Target, a GntR family transcriptional regulator from Rhodobacterales: MEEDFGKLPVTEVVTRRIQEMIRSGEFPPDAKLPSQRILSERLGVSRASLREALLTLETLGLIRTLPARGTFVTGERTRAPKAGQNWRHDARYSITEVFQTRLVIESEMCRLAAPVMTDVQLAALEAAARTFEQAWRKGDLLAHVEADLDFHSQIADACPNGMLRMFYRSIHDVLTESQRVPIPNTEVSRMEASISEHHAILAALRARNGAMAALTMRTHISNTASIAGALLVEDSEADGP

Starting minibinder: MTEEEKEKQRKILREYIETVQKVMANLEAKAKRSPSGRFSPGDRIDYKALSEGLAELLQELADL

Structure prediction before any mutation:
Amino acid sequence: MEEDFGKLPVTEVVTRRIQEMIRSGEFPPDAKLPSQRILSERLGVSRASLREALLTLETLGLIRTLPARGTFVTGERTRAPKAGQNWRHDARYSITEVFQTRLVIESEMCRLAAPVMTDVQLAALEAAARTFEQAWRKGDLLAHVEADLDFHSQIADACPNGMLRMFYRSIHDVLTESQRVPIPNTEVSRMEASISEHHAILAALRARNGAMAALTMRTHISNTASIAGALLVEDSEADGP
Amino acid sequence: MTEEEKEKQRKILREYIETVQKVMANLEAKAKRSPSGRFSPGDRIDYKALSEGLAELLQELADL
């Protein structure tokens, strides 16, 4: 049986290691990274694991791969891809379809969780909201997205509807990516709003107010969708000729 | 309900009211930054619903 310690930790560890090399200035802004062969040898990992790590870092806007030129740390000369241009699941679902699904499912899961979340679960949710803010302030985008996913997943896990929990878990990879995609376009004011939105959701859940929990979650997902380049049904133009 | 329980609830409601007010203020700022200076249709619906929820929270606090 797998001691899956190496598989899951390897890709995640490599991703964090490279993020730290960028944050520390070992790879400064606009610097070209070593080739994938050299970097995989240096880090002691397979090229497949490194490729997955680099794709994640590019989605987050920390690096940019330029065809025929190599992979660069983003900076003044090498800009991160725009939201919508960094969505990697287009073969299956558009970013808009993912956010439409999140809007429907997560707001309802939040409504259903409100009357049943325990004080222990609410304390853990508050910790995720605080980690979300703290990781962003430190420039730790991996921890920031992980805390965001953790916040949403804890609410989903508390939902008493087992079919909704199953749906949420079945699309975990797509949900994870949808939380990375907005990051390159998320300015300070949007991030401050996002932090406030997490706390409003938490407050509604603490108050056992299902309607407000759903509403604050819907507002949060809708605002994030705009930054991710998703066009929600309510935000598109009229039915039009 | 004991006075201790009421005070705990008042604190929870005040924090809740503050978070709703912040979300509403952020929607207002988003509207002012937009080309039209107005809420999008979806944001207008959300803002109205948040405003109605806020009024209920303020009433609940006053009743404690």

The site is mostly helical. The target's Ala200, Ala203, Ala204 and Ala207 form a nonpolar patch with Met212 and Leu215, alongside the polar Arg218, Thr219 and Asn223. The binder has 64 residues, and every residue numbered above 64 here belongs to the target. All structures and outcomes are computed, not measured.

## Variant 1

Isoleucine goes in place of Leu27, which rests on Thr219, and proline in place of Gly53, which grazes Met212. Can this variant out-bind the starting design, our first template?

Prediction: No, it falls far short, and no reliable binding arrangement emerges. Proline may disrupt the binder's second helix, though either change could be responsible.

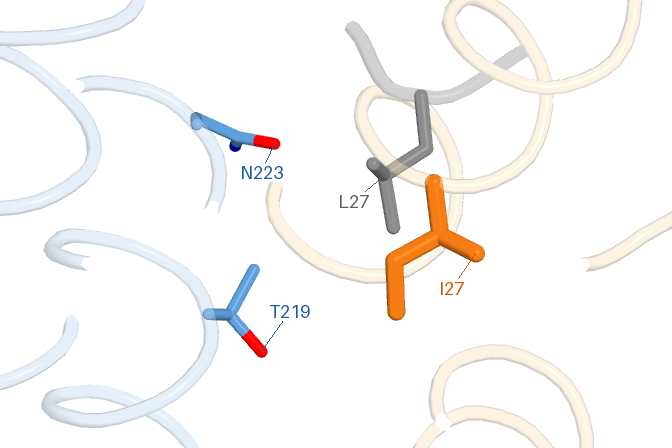
Isoleucine (orange) in place of Leu27 (gray), with the target's Thr219 and Asn223 (blue). These views use one predicted model apiece and draw its polar contacts as dashes; only those that persist from model to model count as bonds in the text.

## Variant 2

Ile12, in the first helix, makes no lasting target contact. Does tyrosine in place of Ile12 improve binding?

Prediction: Yes, modelled binding improves, and this becomes the template. Tyr12 lies against Ala207 and hydrogen-bonds to its backbone, so the longer side chain probably extends the interface. Asn26 also gains hydrogen bonds to Ser196 and the Ala193 backbone.

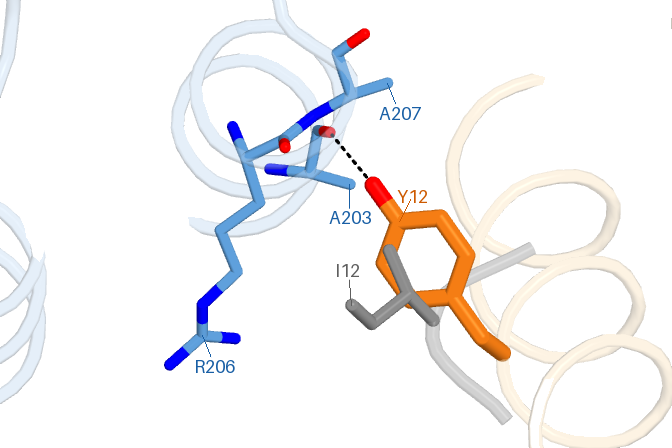
Tyrosine in place of Ile12, with Ala203, Arg206 and Ala207.

## Variant 3

Thr19 touches His199 and Ala200, while Leu50, in the second helix, touches Leu215. With alanine in place of Thr19 and phenylalanine in place of Leu50, how does the binder compare?

Prediction: It is expected to bind better, and both changes enter the template. Ala19 keeps only Ala200, while Phe50 spans Met212, Leu215, Thr216 and Thr219. Val20, Val23 and Asn26 each lose a contact. Either the compact alanine or the broad ring could explain the gain.

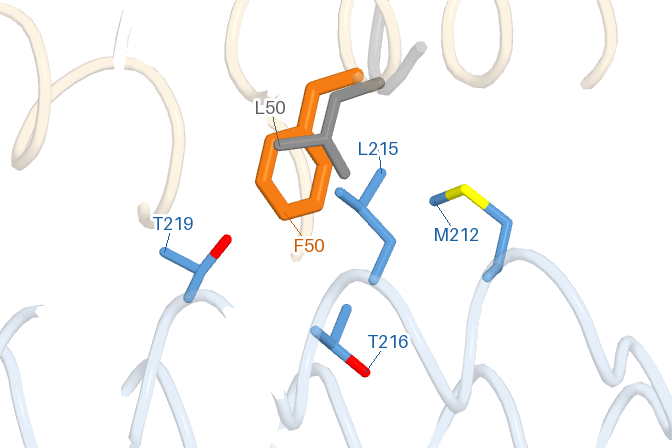
Phenylalanine in place of Leu50, with Met212, Leu215, Thr216 and Thr219.

## Variant 4

Ala19 sits against Ala200. Can a variant with serine in place of Ala19 out-bind the template?

Prediction: No, it ties, and alanine stays. Serine also touches Ala200, suggesting room for a small polar group.

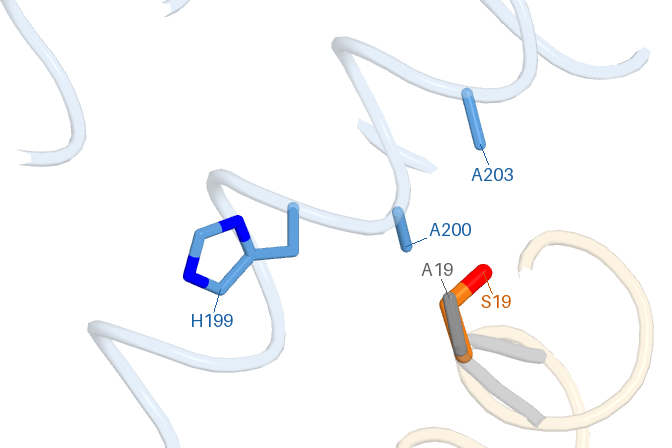
Serine in place of Ala19, with His199, Ala200 and Ala203.

## Variant 5

Lys30, in the first helix, hydrogen-bonds to Asn223. Asp46, in the second, touches Leu215, forms a salt bridge with Arg218 and hydrogen-bonds to Thr219. Does binding improve with glutamate in place of Lys30 and alanine in place of Asp46?

Prediction: No, computed binding declines sharply. Glu30 finds no stable partner, and Ala46 only brushes Leu215 and Thr219. The lost polar links are the likely cause, though each change's share is unknown.

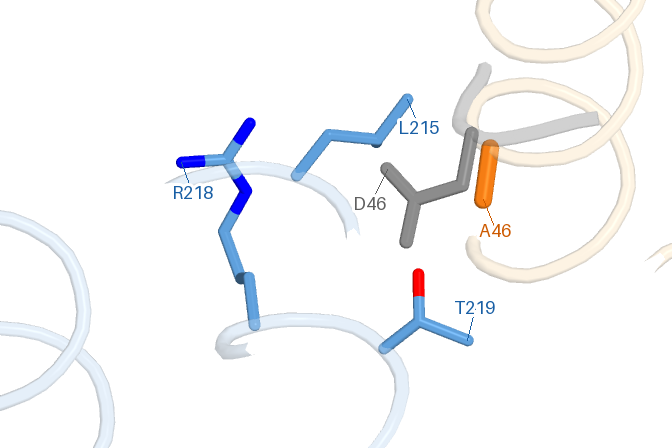
Alanine in place of Asp46, with Leu215, Arg218 and Thr219.

## Variant 6

With only tyrosine in place of Lys30, the partner of Asn223, how does the binder compare?

Prediction: It is expected to bind far worse. Tyr30 loses the hydrogen bond and merely grazes Ser226. Lysine's flexible, amine-tipped chain probably reaches Asn223 in a way the rigid ring cannot.

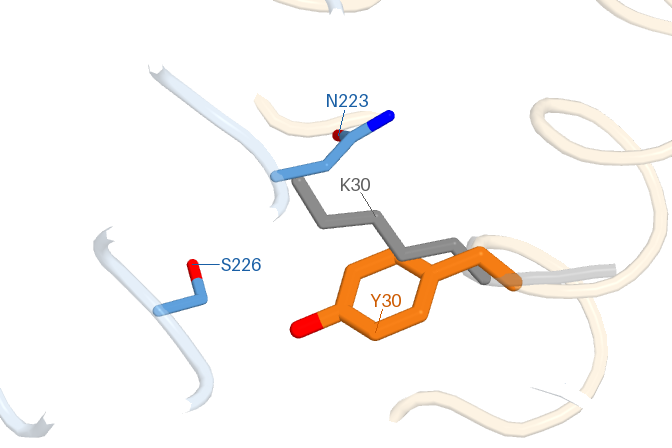
Tyrosine in place of Lys30, with Asn223 and Ser226.

## Variant 7

Phe50 covers Met212, Leu215, Thr216 and Thr219. Can a variant with leucine back in place of Phe50 out-bind the template?

Prediction: No, it ties, and phenylalanine stays. Leu50 reaches only Leu215, but Val20 regains Met212 and Val23 regains Thr219, perhaps compensating. This hints that Ala19 contributes to the gain in variant 3.

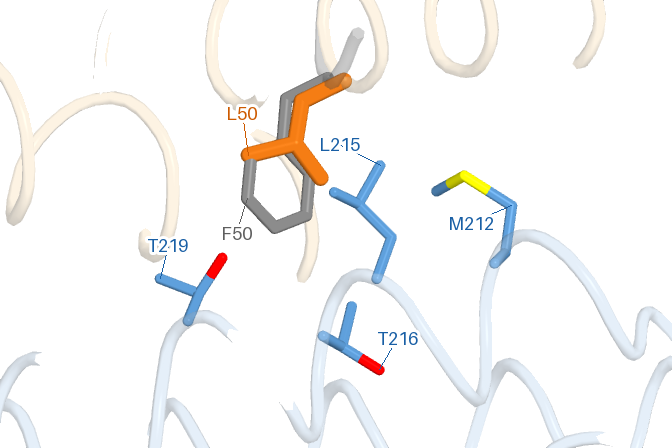
Leucine in place of Phe50, with Met212, Leu215, Thr216 and Thr219.

## Variant 8

Ser40, in a loop, touches and hydrogen-bonds to Asp235, while Phe50 covers the surface around Leu215. Does binding improve with proline in place of Ser40 and valine in place of Phe50?

Prediction: No, modelled binding declines steeply, leaving no dependable placement on the target. Valine may be too short and a poor helix former, or proline may distort the loop.

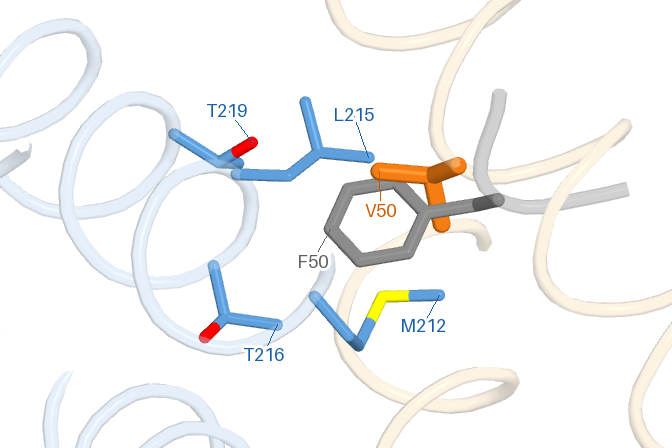
Valine in place of Phe50, with Met212, Leu215, Thr216 and Thr219.

## Variant 9

Leu27 meets Thr219 from the first helix. With valine in place of Leu27, how does the binder compare?

Prediction: It is expected to bind comparably, so the template stands. Val27 scarcely reaches Thr219, but Val23 picks up that contact and Asn26 hydrogen-bonds to Ala193 and Ser196, possibly offsetting the loss.

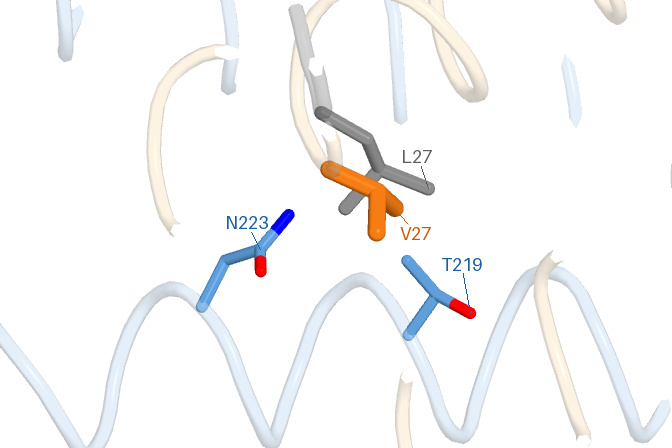
Valine in place of Leu27, with Thr219 and Asn223.

## Variant 10

Can a variant with just isoleucine in place of Leu27, which leans on Thr219, out-bind the template?

Prediction: No, it falls short. Like valine, isoleucine branches near the backbone and hardly meets Thr219. Here no compensating contacts appear, which may explain the difference.

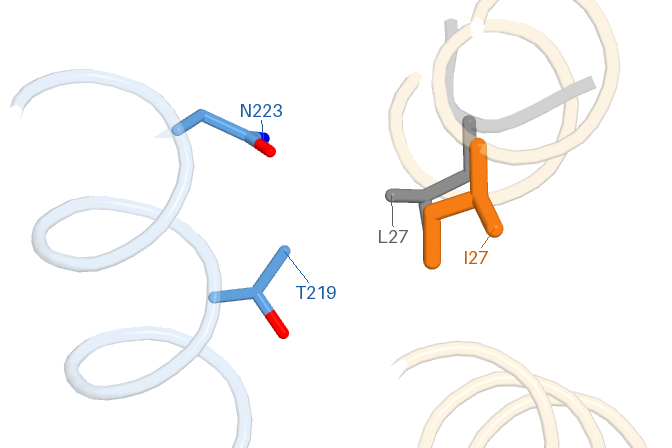
Isoleucine in place of Leu27, with Thr219 and Asn223.

## Variant 11

Tyr16, in the first helix, lies across Ala203, Ala204 and Ala207. Does leucine in place of Tyr16 improve binding?

Prediction: Yes, computed binding improves greatly, and this becomes the template. Leu16 contacts Ala203, Ala204 and Met212. Val20 also meets Met212 and Gln9 hydrogen-bonds to the Ala207 backbone, while contacts with Ser196 and Asp235 lapse. Leucine probably fits this nonpolar patch more snugly than the bulkier tyrosine.

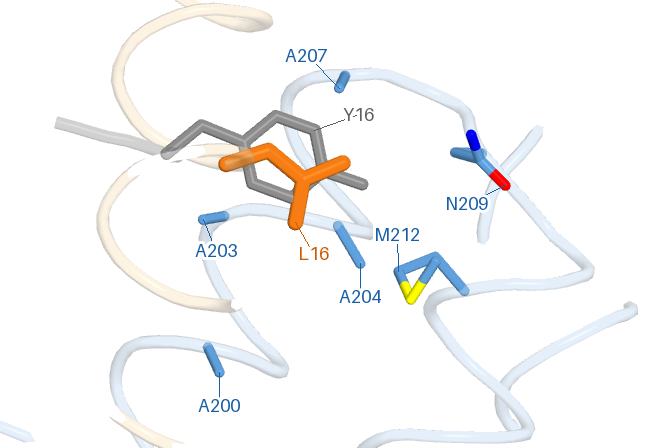
Leucine in place of Tyr16, with Ala203, Ala204, Ala207 and Met212.

## Variant 12

Tyr12 now rests on Arg206 and Ala207. With isoleucine back in place of Tyr12, how does the binder compare?

Prediction: It is expected to bind comparably, and tyrosine stays. Ile12 touches Ala207, though Gln9 loses its hydrogen bond. Tyrosine's earlier advantage seems to depend on its surroundings, which now include Leu16.

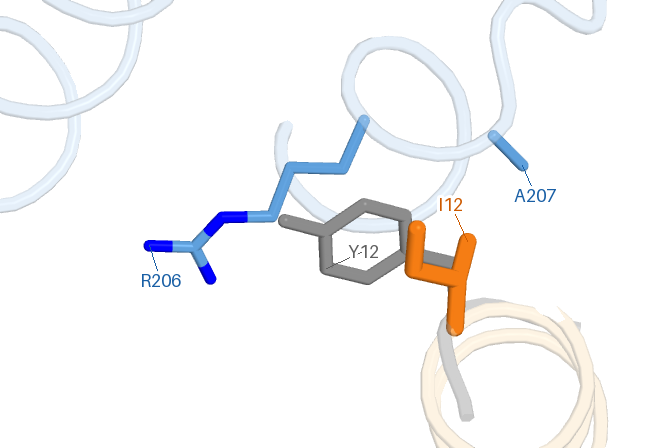
Isoleucine in place of Tyr12, with Arg206 and Ala207.

## Variant 13

Ser40 now has no regular target partner, while Asp46 pairs with Arg218 and hydrogen-bonds to Thr219. Can a variant with tyrosine in place of Ser40 and glutamine in place of Asp46 out-bind the template?

Prediction: No, it ties, and neither change is kept. Tyr40 finds no partner either, and Leu27 loses Thr219. Gln46 lies against Arg218 and Thr219 and retains the hydrogen bond, so the salt bridge appears replaceable.

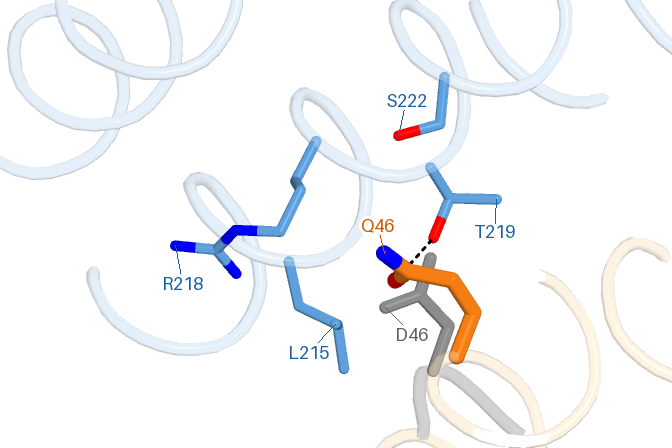
Glutamine in place of Asp46, with Leu215, Arg218, Thr219 and Ser222.

## Variant 14

Leu16 contacts Ala203, Ala204 and Met212, while Leu57, in the second helix, skims Asn209 and Met212. Does binding improve with arginine in place of Leu16 and tyrosine in place of Leu57?

Prediction: No, modelled binding declines severely, and no convincing complex forms. Burying arginine's charge on a nonpolar patch is probably costly, though Tyr57 might also crowd the interface.

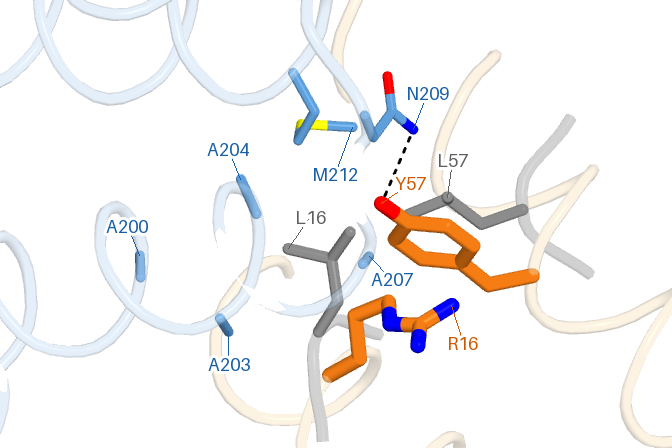
Arginine in place of Leu16 and tyrosine in place of Leu57, with Ala203, Ala204, Asn209 and Met212.

## Variant 15

Leu16 spans Ala203, Ala204 and Met212, while Val23, further along its helix, brushes Ser196, Ala200 and Thr219. With alanine in place of Leu16 and isoleucine in place of Val23, how does the binder compare?

Prediction: It is expected to bind worse. Ile23 meets Ser196, Glu197 and Ala200, and Lys8 gains a salt bridge with Asp119. However, Ala16 keeps only Ala203, and Tyr12, Asn26 and Leu27 lose contacts. Alanine may underfill the patch, or isoleucine may shift the helix.

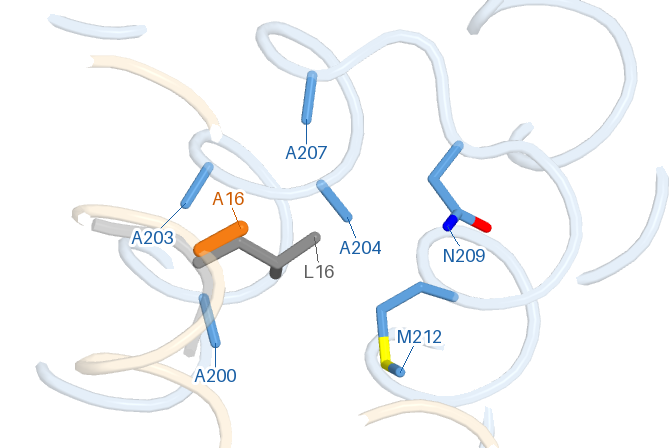
Alanine in place of Leu16, with Ala203, Ala204, Ala207 and Met212.

## What the target wants

The best design is variant 11, carrying Tyr12, Leu16, Ala19 and Phe50. It is predicted to bind far better than the start, with a confidently modelled interface.

Final sequence: MTEEEKEKQRKYLRELIEAVQKVMANLEAKAKRSPSGRFSPGDRIDYKAFSEGLAELLQELADL

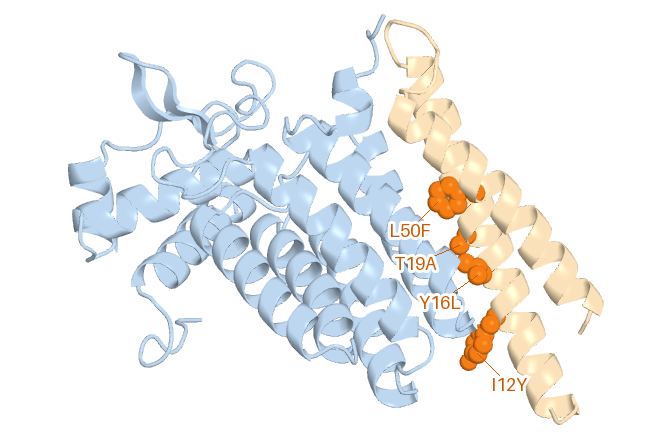
The final complex, with the target pale blue, the binder pale orange and changed side chains as orange spheres.

The predictions favor a medium-sized nonpolar side chain at binder position 16, where leucine meets Ala203, Ala204 and Met212. They accept alanine or serine at 19 opposite Ala200, phenylalanine or leucine at 50 over Leu215 and, in the final setting, tyrosine or isoleucine at 12 beside Ala207.

At the polar edge, they favor lysine at 30 for Asn223, a hydrogen-bonding aspartate or glutamine at 46 for Thr219, and leucine or valine at 27.

They disfavor tyrosine at 30 and isoleucine at 27. Proline at 40 or 53, arginine or alanine at 16, valine at 50, glutamate at 30 and alanine at 46 also look risky, although each appears only alongside another change.